# Reshaping a nanobody against a minimal CRISPR polymerase domain

A methionine sits between a phenylalanine and a lysine on one helix of our target, a minimal CRISPR polymerase domain-containing protein from an unclassified Flavobacterium. The binding site takes in this helix, the loop after it and a second helical stretch. Every structure and binding effect here is a prediction model's presumably reasonable guess, and none has been measured.

The target, possibly one domain of the protein: MHNIYIRIDCDNVGDKIEFALYNDDPETAQKISDSIKINIKWLIDNMNQISKGKVLLIGSDDILFETNEEFFNIQKLENLRQEFFMKTNITLSIGVGISIIDALTNLNIAKISGKNRIILNRHSL

The starting nanobody: QVQLVESGGGLVQPGGSLRLSCAASGFTFSDYVMNWYRQVPGQGLEWVTSINIFGNTLYADSVKGRFTVSRDNPKSTVSLQMNSLKPEDTGVYYCMAEDVFKYGLKHWGQGTQVTVSS

Backbone model:
């Protein structure tokens, strides 16, 4: 049984906040920031519910999560990605791997491939 | 008082259309994701579609291409246009509002019956 690492990053948060500020709308910028903060907590709580994993790193708009192969379910992760978008209008780029470096590498692949997706290492499956 | 009132249900033949509406009051409608669920006889509650506070939508595979959700924030209403209706679409349709700023607070309507039958 292998550990599975999930690296999650919110797409374009800085750009969306700055766009609101350039439009002289700090109220919208604040709403975006508040929504992300609340819904990162929601995401962590739901990832804990669908797996017996743990958070290794939590930032304002990013997460590193650890679980094991037994509890990992890609469709449930995809559902959480879509729900996060519905709650925040922010897309997630996600890298999944059997090591932290695999997850980071796959996150970078997700970002250069157009963001808003989950990338898995084929050799870790 | 928070209130969600669905309307527009009824009896329709297969292949027909209905337009459901959900009128909201007692909360800041523009801060809520609006959802449609249905209770199909003999089955559990099924998610149908959602529309977020920016107007982006998501559909269950079973209704994609046939159903269209929309919202009118000034009128505090969400609508569901249902086309090419099938007998399997029969059920009680509920609107649900989910607050994206307050701990996932949810409000449910009382439902409207849709019956697709010859």
């Amino acid at each position: 049984m292998h550990n599975i690492y999930i690296r999650i990053d919110c797409d374009n948060v800085g750009d969306k906040i700055e766009f609101a500020l350039y439009n002289d709308d700090p109220e919208t910028a604040q709403k975006i920031s508040d929504s992300i903060k609340i819904n990162i907590k929601w995401l962590i709580d739901n990832m804990n519910q669908i797996s017996k994993g743990k958070v290794l790193l939590i930032g304002s708009d990013d997460i590193l999560f650890e679980t094991n192969e037994e509890f990992f379910n890609i469709q449930k992760l995809e559902n959480l990605r879509q729900e996060f978008f519905m709650k925040t209008n922010i897309t997630l780029s996600i890298g999944v791997g059997i090591s932290i470096i695999d997850a980071l590498t796959n996150l970078n692949i997700a970002k250069i491939s157009g963001k808003n997706r989950i990338i898995l290492n084929r050799h870790s499956l | 008082q928070v209130q969600l009132v669905e309307s527009g249900g009824g009896l329709v033949q297969p292949g027909g259309s209905l337009r459901l509406s959900c009128a909201a009051s007692g909360f800041t409608f523009s801060d809520y994701v609006m959802n449609w669920y249905r209770q199909v006889p003999g089955q559990g509650l099924e998610w149908v579609t959602s529309i977020n506070i920016f107007g982006n939508t998501l559909y269950a595979d079973s209704v994609k291409g046939r159903f269209t959700v929309s919202r009118d924030n000034p009128k505090s209403t969400v609508s569901l246009q249902m086309n090419s209706l099938k007998p399997e679409d029969t059920g009680v349709y509920y609107c649900m509002a989910e607050d994206v700023f307050k701990y996932g607070l949810k409000h449910w309507g009382q439902g409207t019956q849709v019956t697709v039958s010859s």

Residues are numbered sequentially along each chain, with no antibody scheme. Replacements are always in the nanobody, and each design is built on and compared with the best so far, the incumbent.

1. N56G removes a CDR2 side chain that rests on target F85 and hydrogen-bonds to target N89. The design ranks better and becomes the incumbent. Glycine only grazes the target, but nanobody V33 and S50 now meet target M86, and nanobody N52 bonds to the backbone of F85. Losing bulk may let the loop settle.

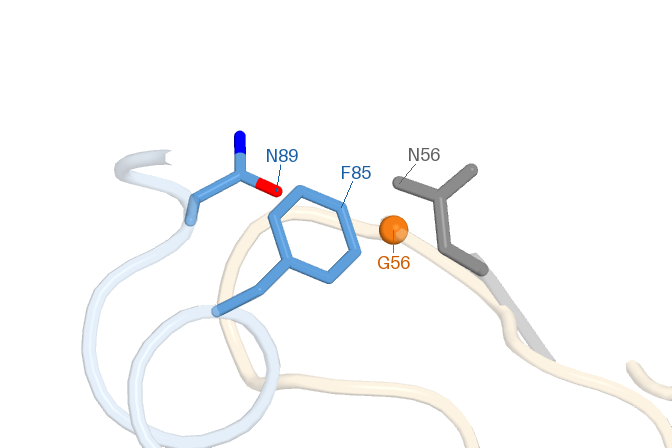
N56G beside target F85 and N89, with the old side chain gray, the new one orange and target residues blue. In every panel, a dashed line is a polar contact in that particular model; a bond that most other predictions lack is treated as absent in the text.

2. G56S adds a small side chain where glycine skims target F85, M86 and N89. Computed binding goes up, and serine is kept. It restores the F85 packing and N89 hydrogen bond, though nanobody N52 loses its bond to the F85 backbone. Serine seems to offer asparagine's contacts in less space.

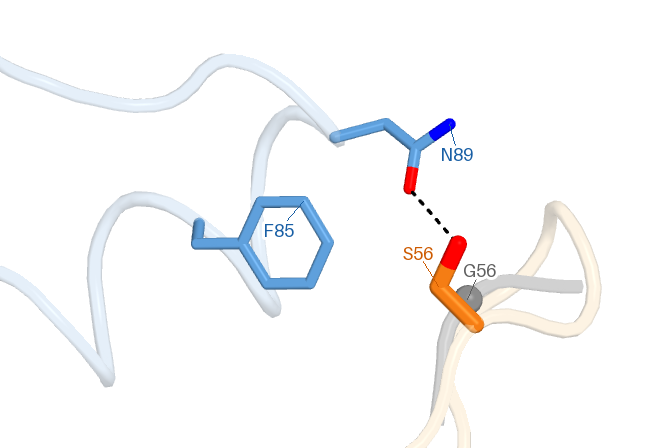
G56S with target F85 and N89.

3. F101K swaps a CDR3 ring lying against target K31, D34 and S35 for a positive charge. Predicted affinity is far lower. The lysine finds no lasting partner, and nanobody D31 loses its salt bridge to K31. The ring probably helps seat this edge of the interface.

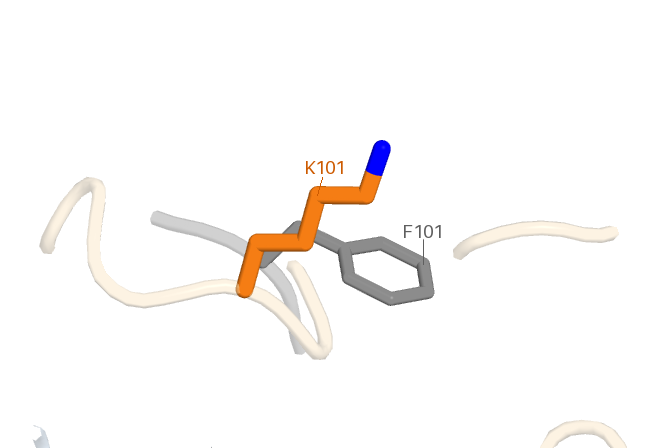
F101K, with the old binder laid onto the new pose and no target residue near enough to draw.

4. V33A trims a CDR1 residue that brushes target M86 and K87. This design ranks worse. Alanine makes no consistent contact, suggesting that even valine's light touch fills useful space.

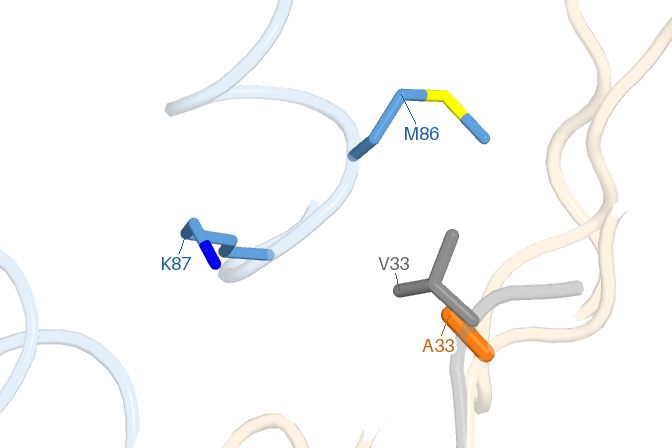
V33A with target M86 and K87.

5. L58F and Y103F come together. In CDR2, L58 covers target Q82, F85 and M86, while in CDR3, Y103 lies on target I38 and W42 and hydrogen-bonds to D45. The pair is expected to hurt. F58 loses Q82, and F103 keeps only W42. Either loss could be responsible.

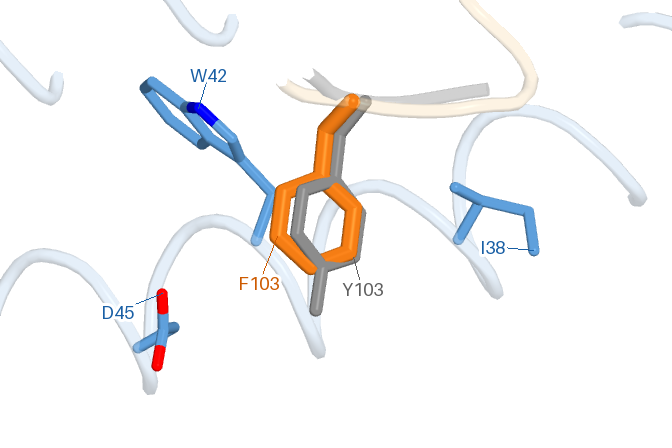
Y103F with target I38, W42 and D45.

6. L58M changes the leucine over target Q82, F85 and M86, and L105N changes a CDR3 residue with no regular target contact. Together they are predicted to be advantageous, and both carry forward. M58 keeps the same partners, N105 stays off the target, and nanobody F54 regains contact with target K31. Flexible methionine may fit more comfortably, but the credit cannot be divided.

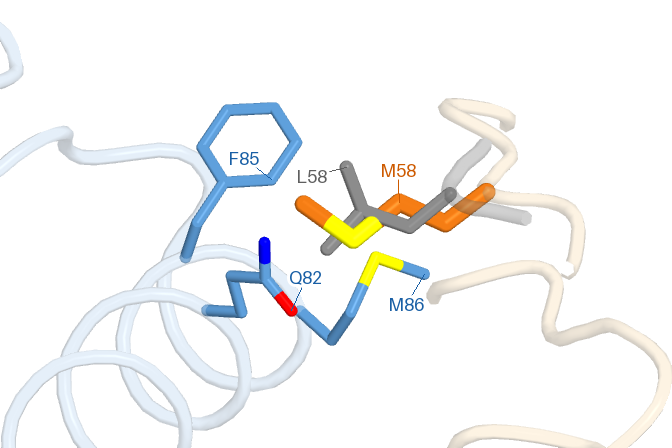
L58M with target Q82, F85 and M86.

7. M58I puts a branched side chain on target Q82, F85 and M86, while F101D replaces the ring against target K31, D34 and S35. The design ranks far worse, and the model cannot place it reliably. Aspartate may repel D34, or isoleucine may fit poorly.

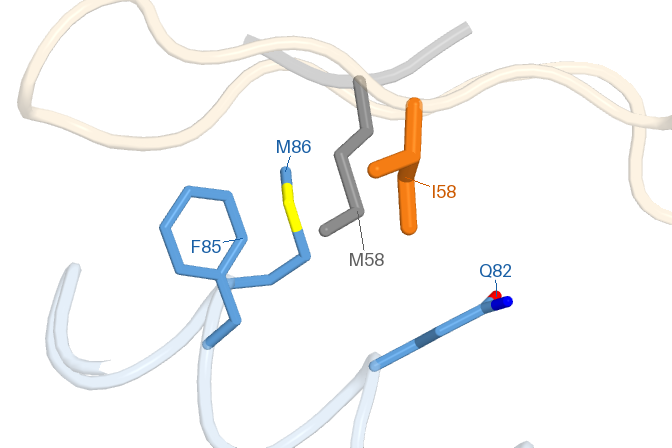
M58I with target Q82, F85 and M86.

8. M58R and Y103E introduce two charges. The methionine covers target Q82, F85 and M86, and the tyrosine contacts target I38 and W42 while hydrogen-bonding to K41 and D45. Computed binding falls sharply, with no convincing pose. Arginine on a largely hydrophobic patch is a plausible cause, though this pair cannot establish it.

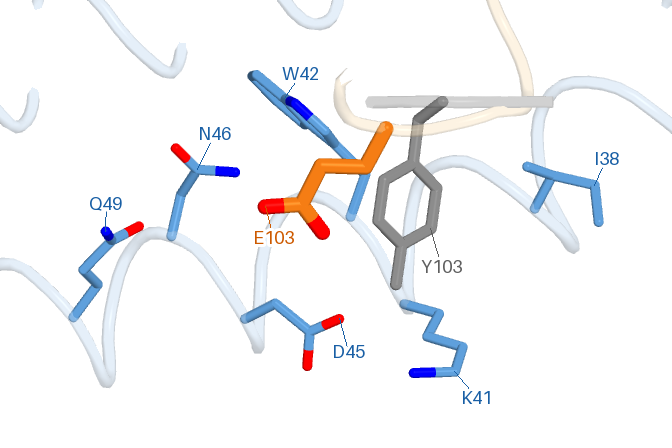
Y103E laid onto the earlier design's pose, with target I38, K41, W42, D45, N46 and Q49.

9. V100E alters a CDR3 residue that leans on target K87 and bonds through its backbone to target N39. It is predicted to be severely damaging, and the docking becomes uncertain. Despite the nearby lysine, this spot may be too enclosed for a longer, charged side chain.

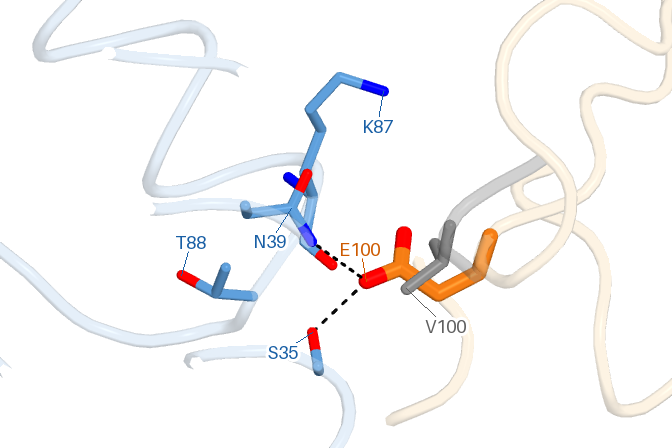
V100E with target S35, N39, K87 and T88.

10. V33D places an acid where valine brushes target M86 and K87, and Y103K replaces the tyrosine along target I38, K41, W42 and D45. Predicted affinity is much lower, and no dependable complex emerges. Burying aspartate beside M86 could be costly, as could bringing lysine near K41.

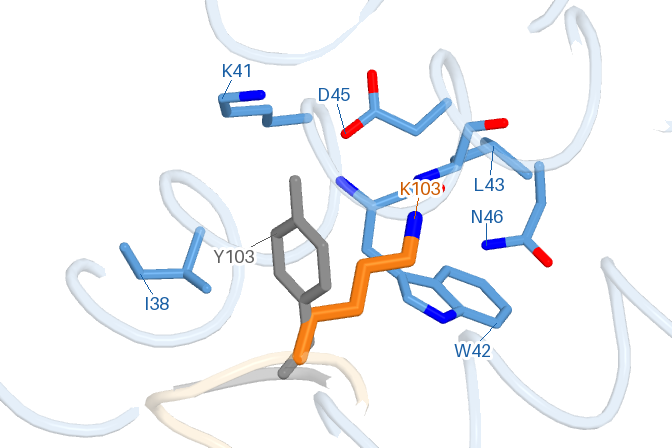
Y103K laid onto the earlier design's pose, with target I38, K41, W42, L43, D45 and N46.

11. S56V and Y103W enlarge the serine at target F85 and N89 and the tyrosine at target I38, K41, W42 and D45. This is expected to hurt badly. The model is unsure where the nanobody sits, so crowding at either position is only a guess.

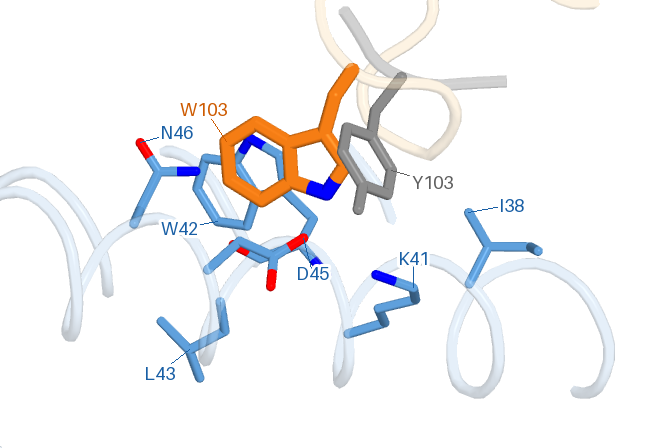
Y103W laid onto the earlier design's pose, with target I38, K41, W42, L43, D45 and N46.

12. E98D shortens the CDR3 acid that forms a salt bridge with target K87. Computed binding goes up, making this the incumbent. The bridge survives, while nanobody Y103 loses its hydrogen bond to target K41. The contacts do not explain the gain, though a shorter side chain has less freedom to lose on binding.

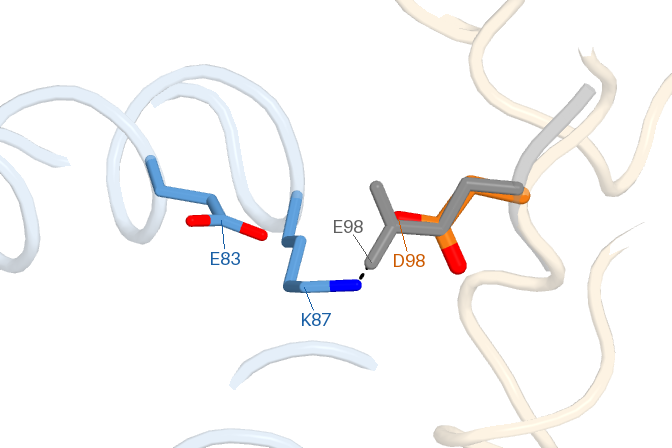
E98D with target E83 and K87.

13. F101Y adds a hydroxyl to the ring against target K31, D34 and S35. The design ranks worse. Tyrosine keeps D34 and S35 but leaves K31, which also loses its salt bridge with nanobody D31. Even a small polar addition seems to disturb this corner.

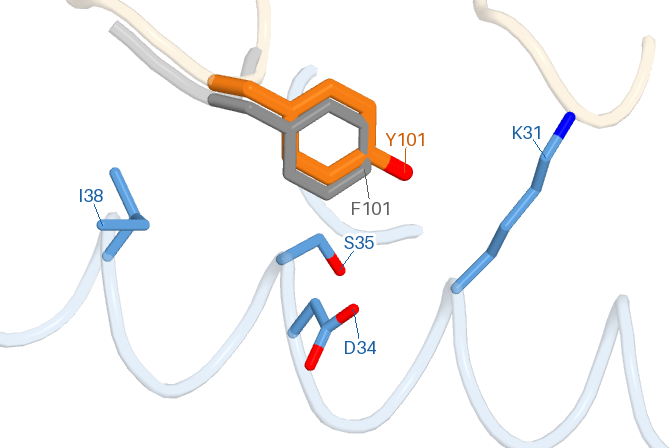
F101Y with target K31, D34, S35 and I38.

14. Y103E, now alone, replaces the ring that lies on target I38, K41 and W42 and bonds to D45. It is predicted to be tolerated, with little change, and the incumbent stays. Glutamate touches W42 and forms a salt bridge with K41, perhaps offsetting its closeness to the like-charged D45. This shifts suspicion in design 8 toward M58R or the combination.

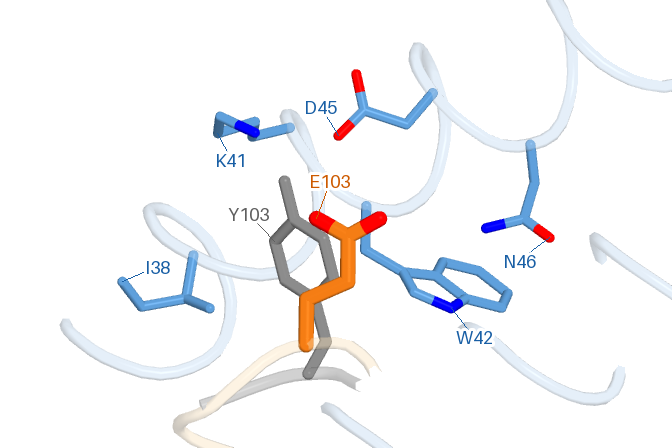
Y103E with target I38, K41, W42, D45 and N46.

15. S56N restores the original residue at target F85 and N89, while D99N neutralizes a CDR3 acid that grazes target K87. Predicted affinity is far lower. Both keep their contacts, but nanobody N52 loses a bond to the target M86 backbone, and nanobody F54 leaves target T28 and K31. Extra bulk may displace CDR2, although the lost charge could also matter.

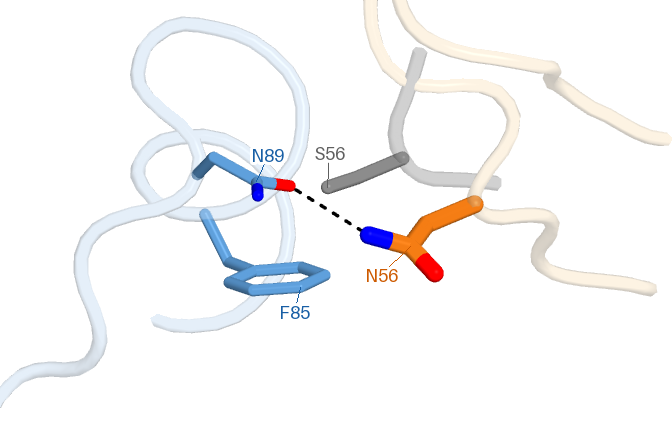
S56N with target F85 and N89.

16. S56G removes the serine's packing on target F85 and its hydrogen bond to target N89. Computed binding goes down. Glycine again makes only glancing contact, and nanobody N52 shifts its backbone bond from target M86 to F85. As in design 2, serine's direct contacts appear worth having.

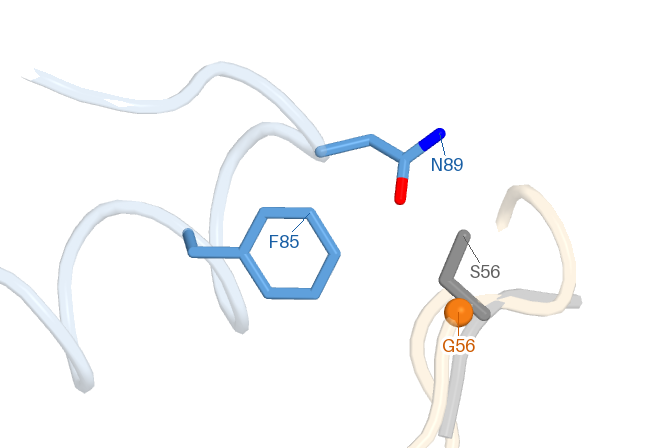
S56G with target F85 and N89.

17. D31N neutralizes the CDR1 partner in the salt bridge with target K31. The design ranks about the same and is not adopted. Asparagine hydrogen-bonds to the lysine instead, so a polar partner seems sufficient.

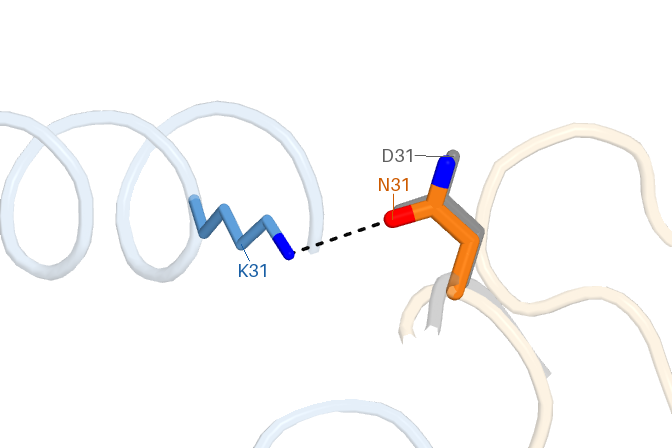
D31N with target K31.

18. S50R puts a long, charged side chain in CDR2, where serine just reaches target M86. It is expected to hurt greatly. Arginine does press against M86, but probably crowds it and buries a charge.

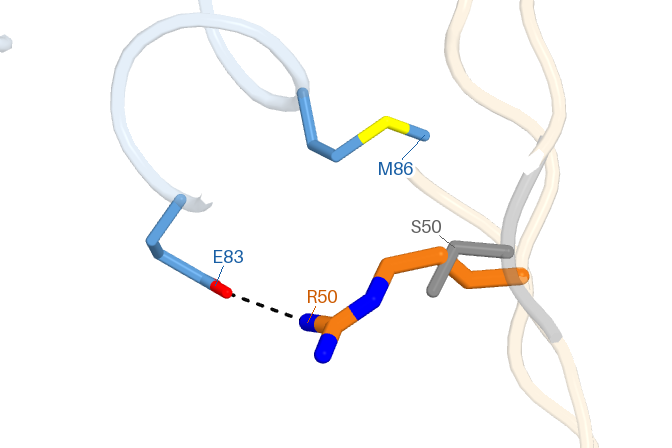
S50R with target E83 and M86.

The best overall is design 12, which carries N56S, L58M, E98D and L105N. It ranks far better than the starting nanobody, and its interface is predicted with confidence.

Its sequence: QVQLVESGGGLVQPGGSLRLSCAASGFTFSDYVMNWYRQVPGQGLEWVTSINIFGSTMYADSVKGRFTVSRDNPKSTVSLQMNSLKPEDTGVYYCMADDVFKYGNKHWGQGTQVTVSS

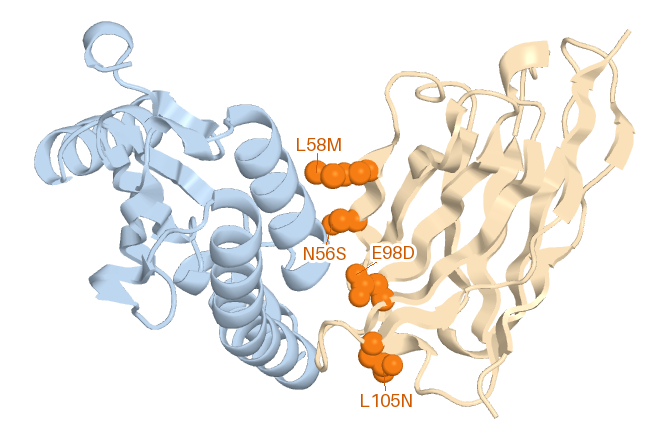
The final complex, with the target pale blue, the nanobody pale orange and side chains that differ from the start as orange spheres.

## What this target wants

Around target F85, M86 and N89, the predictions favor compact or flexible, uncharged side chains: valine at nanobody position 33, serine at 50 and 56, and methionine at 58, though the last is only seen to help alongside L105N. Nanobody N52 and F54, never varied, add hydrogen bonds and broad packing.

At target K87, they favor a short acid at nanobody position 98 with valine at 100. Against target K31, D34 and S35, phenylalanine is the preferred residue at 101. There is more freedom at 31, where aspartate or asparagine serves, and at 103, where tyrosine and glutamate rank alike beside target K41 and W42.

The modelled results argue against arginine at 50, glutamate at 100, a charge or hydroxyl at 101, and shrinking 33 to alanine. Charges at 33 or 58 and anything larger than serine at 56 also look risky, although much of that evidence comes from paired replacements.